# Side-chain swaps in a nanobody against an archaeal methyltransferase

The target was an archaeal putative ribosomal RNA large subunit methyltransferase H.

Target sequence: MIRVVCVGRLKSEFALLQEEYLKRIRGLGKIEVIEVKQDKDILNHIKRGSTYVCDERGKELTSQEFSNLLKEDVNFVIGGPEGFSMDIPGERISFSKMTFSHQLFRIMLLEQIYRGLCILHNHPYPK

Starting nanobody, numbered sequentially along the chain: QVQLQESGGGLVQPGGSLRLSCAASGTILSEVAVGWYRQAPGKERELVASIEPVGYTYYAESVEGRFTISRDNVKNTLYLQMNSLKPEDTAMYYCRDFLNKSWGQGTQVTVSS

This is the structural model for those sequences.
């Protein structure tokens, strides 16, 4: 089971991209995206499995390393535009040292989840 | 409980055609990634073709242009249309539900003169 706990809602154009990636991911694995209004509510939605907090200063992962995180129950946490107002437990991970908007980053995370599931299933990443 | 039942295999001459079917129960094929694998004696199973819920398809290089994967969502059935068959296409063909990690029992395809 993959959980993505996010602060805030997507604008309509990003929500369409999220639904496209969720359809692709759900063909290969179980995923839930949970939107919370405040970062204090994140902990109420973290369940079984390892927790990873998305932070540009976290450990940078390759696609292969990221795919290994998906082998068991996992929680991914994305903060809002202001970041976190409290300490969220979990290992910090990063895709890049660059800073991205939280909306674009959510789409990037979903794409990496889909790619990671393709790796685990030995399913080709579609052209 | 997912059940996958392949049919449509048989003996065919080189250049011939076959259509494989995979009838599914306990899963909705339009909601999962599904595909066809094949296994020749003494070889590993290899992915031949797959189709995703959103309609994206994959074909192994060895069958591209000759095989077509399709799905009938009303009948909950996966198909593999195999044209221009070659002796190297001889194998047991298996249906796979990637999400539930389920296999069918297989259907034999033999291409021989």
């Amino acid at each position: 089971m993959i959980r993505v706990v996010c602060v805030g809602r997507l604008k309509s154009e990003f929500a369409l991209l999220q639904e496209e990636y969720l359809k692709r991911i759900r063909g290969l694995g179980k995923i839930e995206v949970i939107e919370v209004k405040q970062d204090k509510d994140i902990l109420n939605h973290i369940k079984r499995g390892s927790t990873y907090v998305c932070d540009e200063r976290g450990k940078e992962l390759t696609s292969q390393e990221f795919s290994n995180l998906l082998k068991e129950d996992v929680n991914f946490v994305i903060g809002g535009p202001e970041g976190f107002s409290m300490d969220i437990p979990g290992e910090r991970i990063s895709f890049s040292k660059m800073t991205f908007s939280h909306q674009l980053f959510r789409i990037m995370l979903l794409e990496q989840i889909y790619r990671g599931l393709c790796i685990l299933h030995n399913h080709p990443y579609p052209k | 409980q997912v059940q996958l039942q392949e049919s449509g295999g048989g003996l065919v001459q080189p250049g011939g055609s076959l259509r494989l079917s995979c009838a599914a129960s306990g899963t909705i094929l339009s909601e999962v990634a599904v595909g066809w694998y094949r296994q020749a004696p003494g070889k590993e199973r290899e992915l031949v073709a797959s189709i995703e819920p959103v309609g994206y398809t994959y074909y192994a290089e060895s069958v591209e242009g000759r095989f077509t994967i399709s799905r009938d969502n009303v009948k909950n059935t996966l198909y593999l249309q195999m044209n221009s068959l070659k002796p190297e296409d001889t194998a047991m063909y298996y249906c796979r539900d990637f999400l539930n990690k389920s296999w069918g029992q297989g259907t034999q395809v033999t291409v021989s003169s």

All structures were computer models, and their effects on binding were predicted rather than measured.

## CDR3 and CDR2 along the target's helices

The first mutant carried F98Y in CDR3, where the binder's Phe98 lay against Leu28, His121 and His123 of the target. Carrying this swap, the binder was predicted to bind better than the starting design. Tyr98 touched the same residues, and no new hydrogen bond explained the gain. F98Y was kept, and this mutant became the baseline.

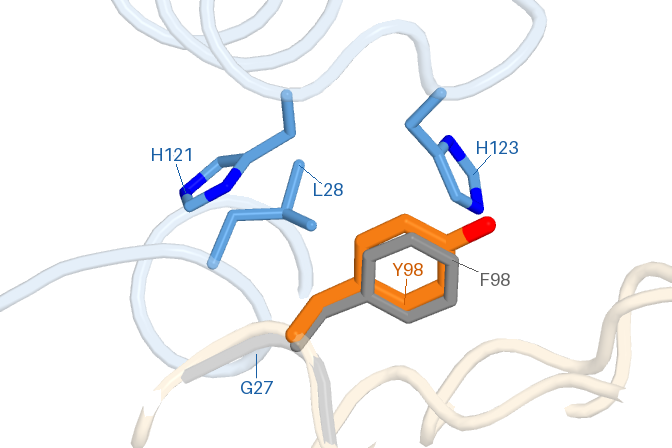
F98Y with target Gly27, Leu28, His121 and His123; in close-ups the old side chain is gray, the new one orange and the target's residues blue. These views use one predicted model apiece and draw its polar contacts as dashes; only those that persist from model to model count as bonds in the text.

V54I enlarged a CDR2 side chain that rested on the target's helical Lys23 and Arg24. With V54I, the modelled complex seemed about as tightly bound as the baseline. Ile54 also reached target Glu20, and the binder's Tyr56 gained a hydrogen bond to that glutamate. Extra contact with these flexible, charged side chains apparently added little, and Val54 stayed.

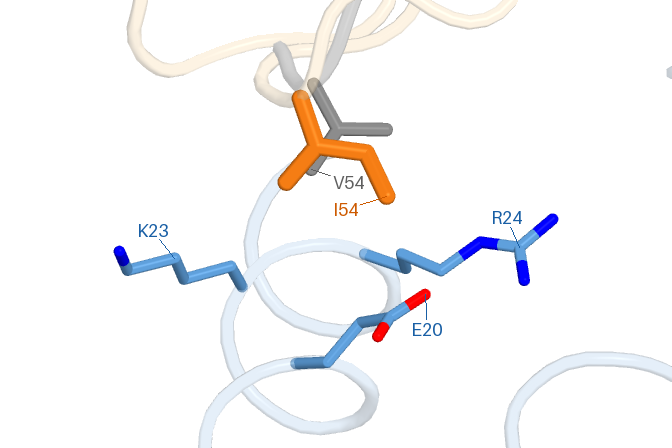
V54I beside target Glu20, Lys23 and Arg24.

K101T shortened the CDR3 lysine that leaned on target His121. Here the swap kept predicted binding steady. Thr101 only grazed the histidine, which suggested that the lysine's contact had been worth little. The baseline retained Lys101.

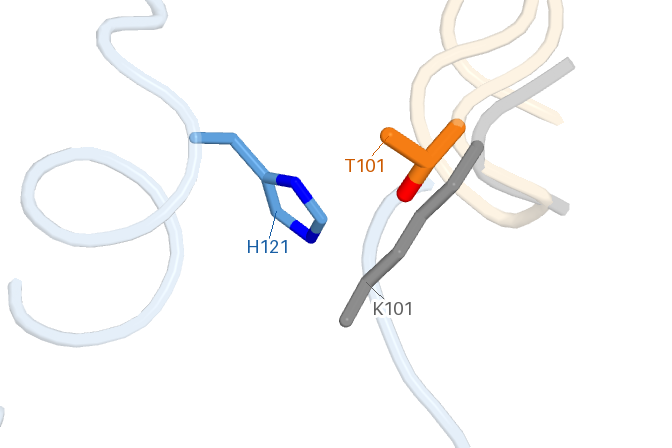
K101T beside target His121.

E52D removed a methylene from the binder's Glu52 in CDR2, which hydrogen-bonded to target Tyr114 and packed against both Tyr114 and His123. The model suggested that E52D enhanced recognition of the target. Asp52 traded those contacts for a salt bridge with target Arg24, while the binder's Tyr56 formed a hydrogen bond to Glu20. That bond had also appeared with V54I, to no benefit, so the likelier cause was the shorter acid pairing with the arginine's positive charge. E52D joined the baseline.

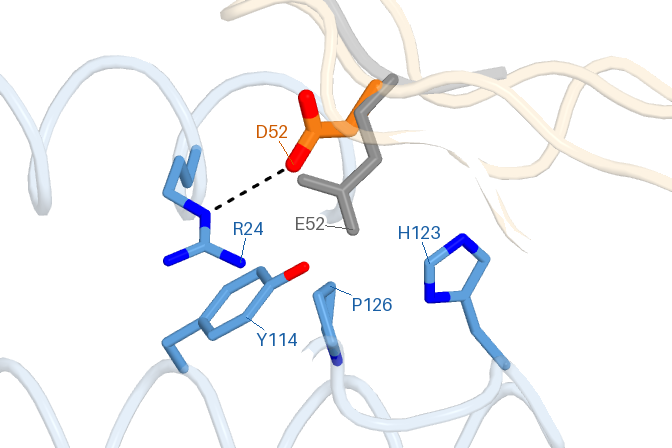
E52D among target Arg24, Tyr114, His123 and Pro126.

Y98F restored the original CDR3 ring at a position where Tyr98 now touched target Leu28 and His123. Predicted affinity came out flat against the baseline. Phe98 kept those contacts and added packing and a backbone hydrogen bond to His121, while the binder's Tyr56 lost touch with Pro126. With Asp52 present, the hydroxyl's earlier advantage was not seen, so the ring probably mattered more. Tyr98 remained.

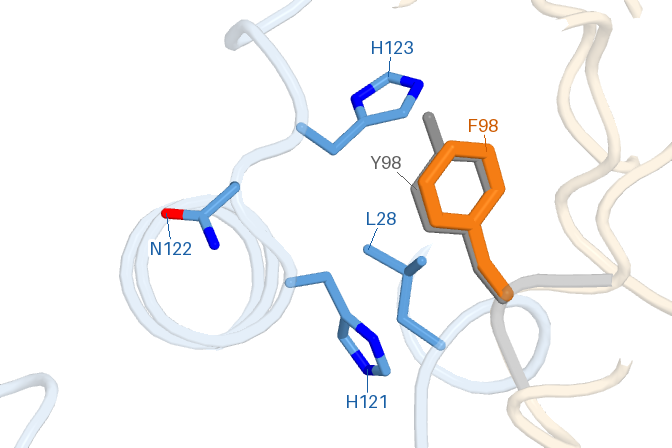
Y98F with target Leu28, His121, Asn122 and His123.

## CDR2 and CDR1 across the target's loop and helix

Y58G stripped the side chain from the binder's Tyr58, which sat on Pro124 in a target loop. The swap was evaluated for its predicted effect on binding, and the call was strongly unfavorable. No reliable bound arrangement emerged, so there were no new contacts to inspect. Aromatic rings pack well against proline, and glycine probably both removed that support and loosened the binder's backbone. The swap was dropped.

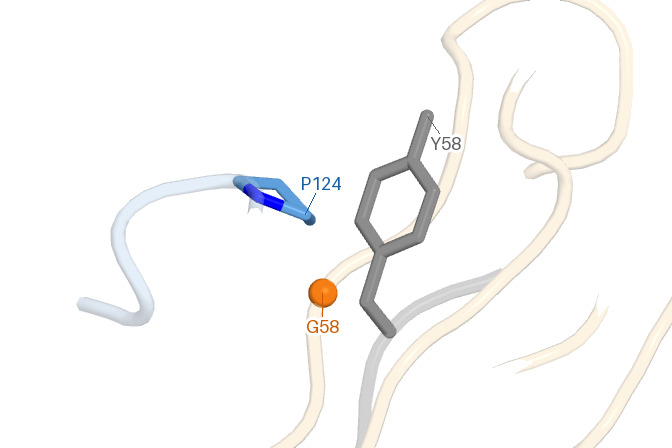
Y58G beside target Pro124.

The next mutant paired E31D with Y58G. In CDR1, the binder's Glu31 only brushed target Arg26 and Gly27, while Tyr58 covered Pro124. Carrying both swaps, the binder was severely impaired in predicted binding. Again it could not be placed on the target with confidence. Since Y58G alone had done the same, the result said little about Asp31, and neither swap was kept.

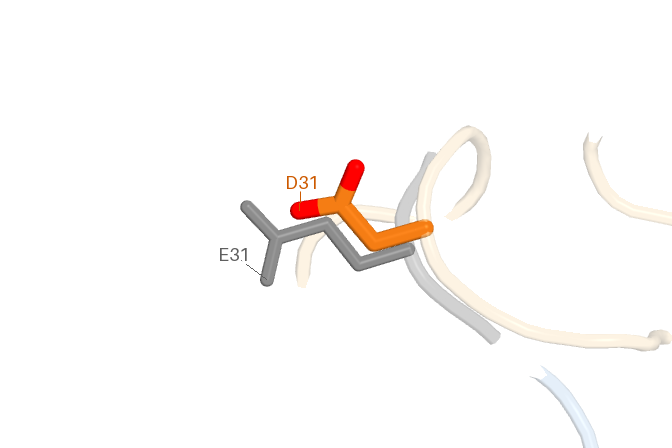
E31D, with no target residue close enough to be drawn.

V32W put a bulky indole in place of the CDR1 valine, which made only glancing contact with target Gly27. With V32W, the complex seemed far more loosely bound in the prediction, and its geometry was uncertain. Tryptophan may have crowded the target helix or distorted CDR1, suggesting that sparse contact did not imply spare room. Val32 stayed.

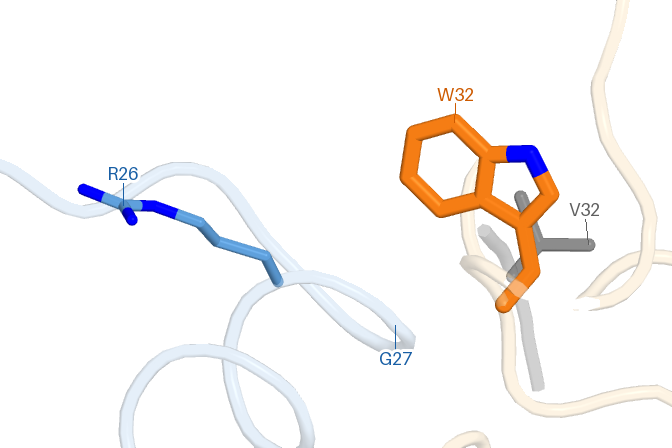
V32W near target Arg26 and Gly27.

## CDR2 and CDR3 on the Lys23–Gly29 stretch

V54N made the binder's contact with target Lys23 and Arg24 polar. Here the swap sharply lowered predicted binding, and no dependable model of the complex was obtained. Valine and isoleucine could both lie against the hydrocarbon stems of these target residues, whereas an amide might have shed water without finding a hydrogen-bond partner. That explanation remained tentative, and the swap was discarded.

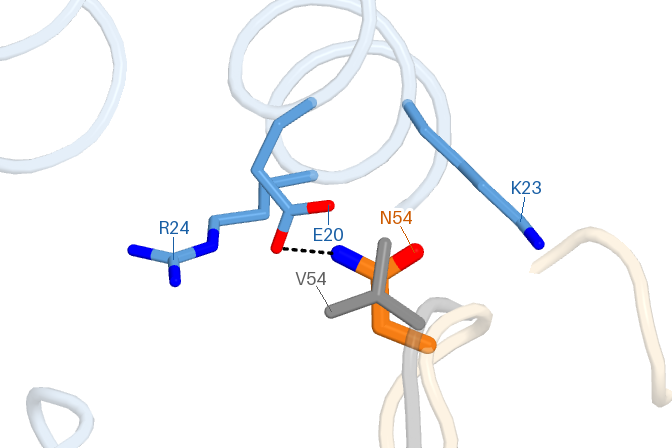
V54N near target Glu20, Lys23 and Arg24.

V54A and L99K were introduced together. The binder's Val54 rested on target Lys23 and Arg24, and its Leu99 in CDR3 lay along Gly27, Leu28 and Gly29. The model suggested that the pair improved recognition of the target. Ala54 touched only Arg24, while Lys99 preserved the leucine's packing and added a hydrogen bond to the backbone of Arg26. The binder's Ser50 lost its hydrogen bond to His123.

Lysine plausibly suited this spot because the end of a helix exposes backbone carbonyls that welcome a positive group. Neither swap was tested alone, however, so the credit could not be assigned. Both entered the baseline.

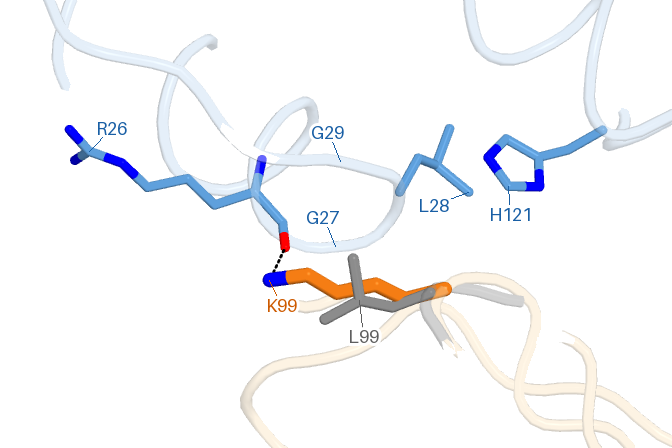
L99K with target Arg26, Gly27, Leu28, Gly29 and His121.

Y98T and K99R changed neighboring CDR3 positions. Tyr98 packed against target Leu28 and His123 and made a backbone hydrogen bond to His121, while Lys99 bonded to the Arg26 backbone and lay across Gly27 to Gly29. Predicted affinity went down for this mutant. Arg99 reproduced the lysine's contacts, and Thr98 kept Leu28 and the backbone bond and packed on His121, but it no longer reached His123. Loss of the ring was a plausible cause, although an arginine effect could not be excluded. Both swaps were set aside.

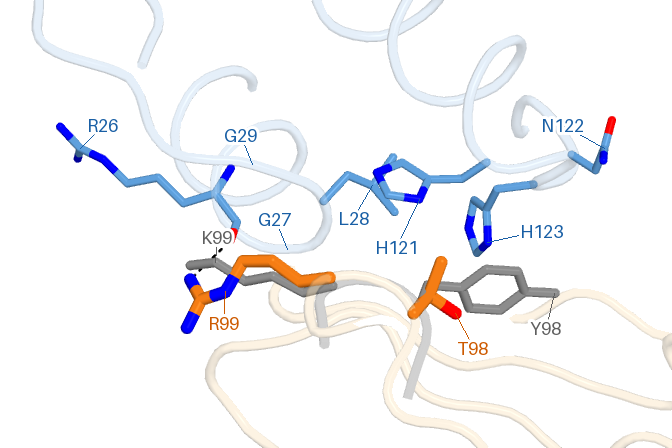
K99R and Y98T with target Arg26, Gly27, Leu28, Gly29, His121, Asn122 and His123.

## The surface around Leu28 and His123

A33F enlarged the binder's Ala33 in CDR1, which touched target Leu28 and formed a backbone-to-backbone hydrogen bond with Gly27. When its effect on binding was computed, the call was favorable. Phe33 preserved that bond and packed against Gly27, Leu28, Tyr114, His123 and Pro126. The binder's Ser50 regained its hydrogen bond to His123 and packed against it, and framework Leu47 shifted from Pro124 to His123. The ring appeared to fill a largely nonpolar hollow between the target's helices and loop that alanine had left open. A33F was carried forward.

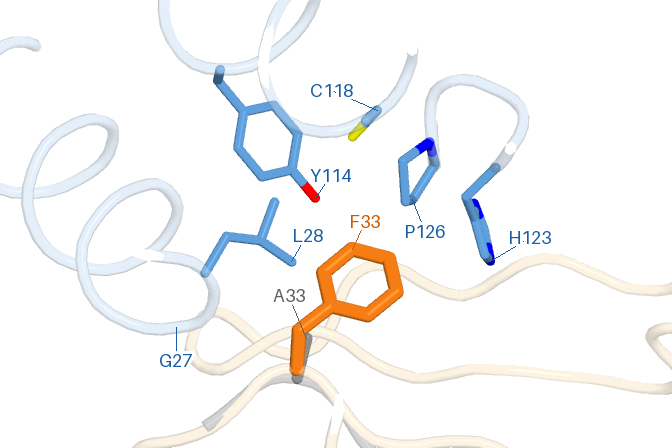
A33F among target Gly27, Leu28, Tyr114, Cys118, His123 and Pro126.

Y98K replaced the CDR3 ring lying on target Leu28, His121 and His123 with a flexible, charged chain. Carrying Y98K, the binder was predicted to bind far more weakly than the baseline. Lys98 still touched both histidines and hydrogen-bonded to the His121 backbone, but it lost Leu28. Elsewhere, the binder's Thr57 gained a backbone bond with target Lys127, and Lys99 lost contact with Gly29. The new bonds apparently could not make up for a flat ring covering the leucine, so Tyr98 stayed.

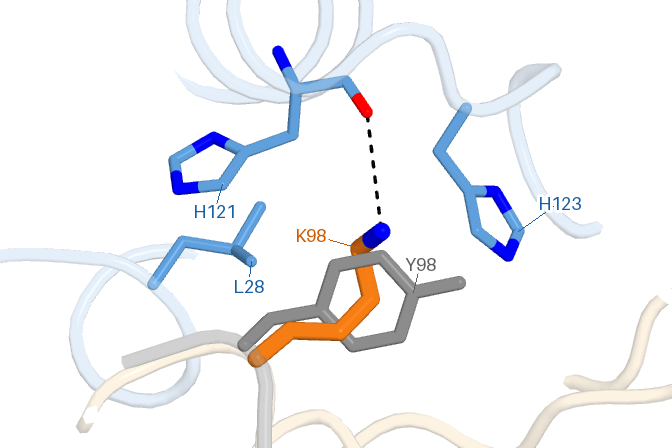
Y98K with target Leu28, His121 and His123.

P53I exchanged the CDR2 proline that packed against target Lys23 and Gly27. With P53I, the predicted complex seemed more loosely bound. Ile53 touched the same residues, but the binder's Tyr56 lost its hydrogen bond to Glu20. Proline restricts the backbone, so its role may have been to hold CDR2 in shape. It was retained.

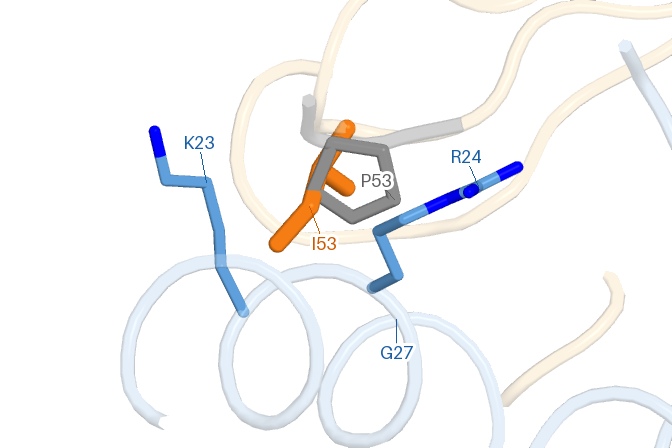
P53I beside target Lys23, Arg24 and Gly27.

S50G removed the CDR2 side chain that hydrogen-bonded to target His123 and packed against it. Here the swap left computed binding about level. Gly50 scarcely reached the histidine, but the binder's Asp52 gained packing on Tyr114, and Thr57 formed a backbone bond with Lys127. Either these contacts compensated or the serine's bond contributed little. The baseline kept Ser50.

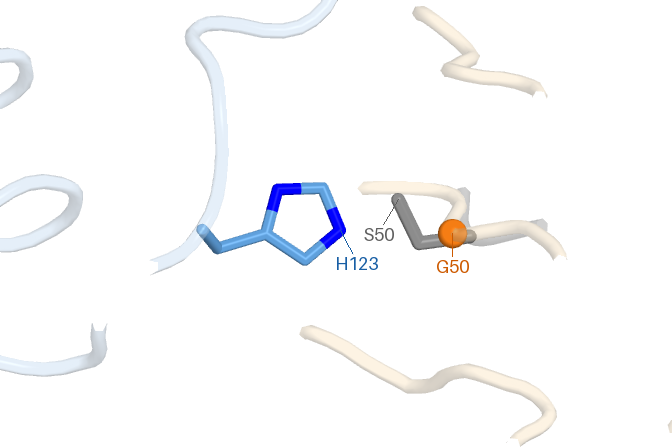
S50G beside target His123.

F33Y added a hydroxyl to the binder's ring that sat among target Gly27, Leu28, Tyr114, His123 and Pro126. The model suggested that F33Y greatly hindered recognition of the target. Tyr33 kept the backbone bond to Gly27 and even gained a hydrogen bond to His123, but it lost packing on Gly27, and the binder's Tyr56 came away from Pro126. These modest changes did not fully explain so large a drop. The hollow may have been too tight for the hydroxyl, or burying it may have cost more than the new bond returned. Phe33 stayed.

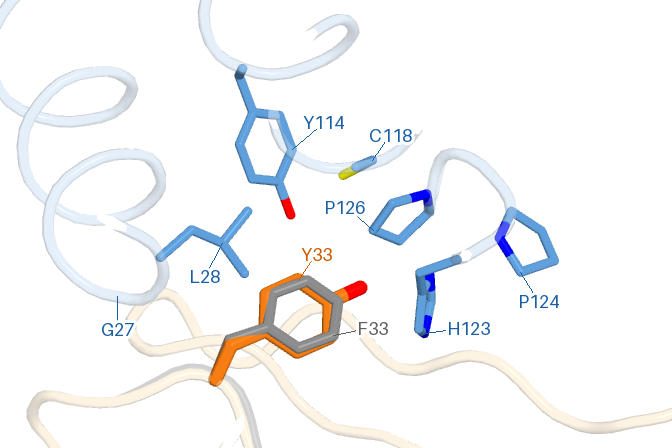
F33Y among target Gly27, Leu28, Tyr114, Cys118, His123, Pro124 and Pro126.

Y98H put a smaller, more polar ring where the binder's Tyr98 touched target Leu28, His121 and His123. Predicted affinity was essentially unchanged. His98 still packed on Leu28 and hydrogen-bonded to His121, though it gave up His123. The binder's Leu47 gained contact with Pro124 and Asp52 with Tyr114, while Lys99 lost Gly29. Histidine's tolerance fitted a general preference for a flat ring here, and the swap was not adopted.

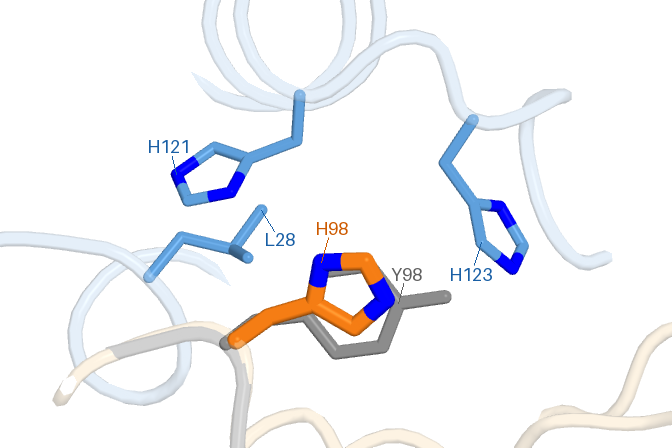
Y98H with target Leu28, His121 and His123.

## What the target wanted from a binder

The best design was the baseline established by A33F, which also carried E52D, V54A, F98Y and L99K. It was predicted to bind far better than the starting nanobody, with a confidently modelled interface.

Final sequence: QVQLQESGGGLVQPGGSLRLSCAASGTILSEVFVGWYRQAPGKERELVASIDPAGYTYYAESVEGRFTISRDNVKNTLYLQMNSLKPEDTAMYYCRDYKNKSWGQGTQVTVSS

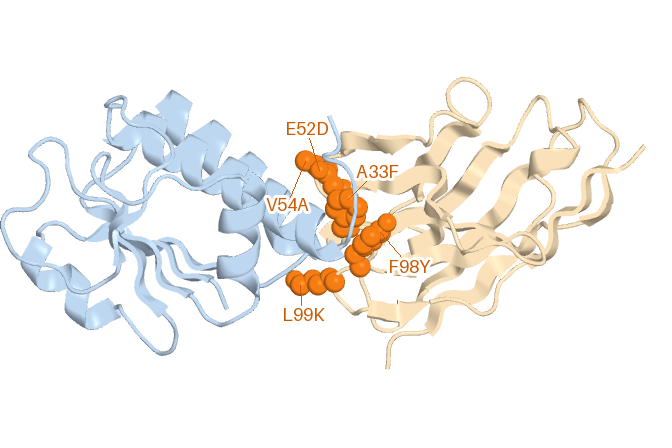
The final complex, with the target pale blue, the binder pale orange and the side chains that differ from the start as orange spheres.

The predictions favored aromatic rings around the target's Leu28 and its His121–Pro126 stretch. Binder position 33 did best with phenylalanine, filling the space between Leu28, Tyr114 and His123 while its backbone bonded to Gly27. Position 58 favored keeping tyrosine against Pro124. Position 98 accepted tyrosine, phenylalanine or histidine over Leu28.

Along the target's Glu20–Gly27 helix, the predictions favored aspartate at binder position 52, which paired with Arg24 and, in the final model, also hydrogen-bonded to Tyr114. They preferred proline at 53 and a nonpolar side chain at 54, with Tyr56 bonding to Glu20 in the best design. Lysine at 99 reached the Arg26 backbone, though its benefit was seen only together with Ala54. Positions 50 and 101 each tolerated a smaller residue.

The models argued against tyrosine at 33, tryptophan at 32, isoleucine at 53, asparagine at 54, glycine at 58, lysine at 98, and Thr98 combined with Arg99. Added hydrogen bonds did not reliably help, and predicted binding appeared to depend more on side chains that fitted the shape and polarity of their sites.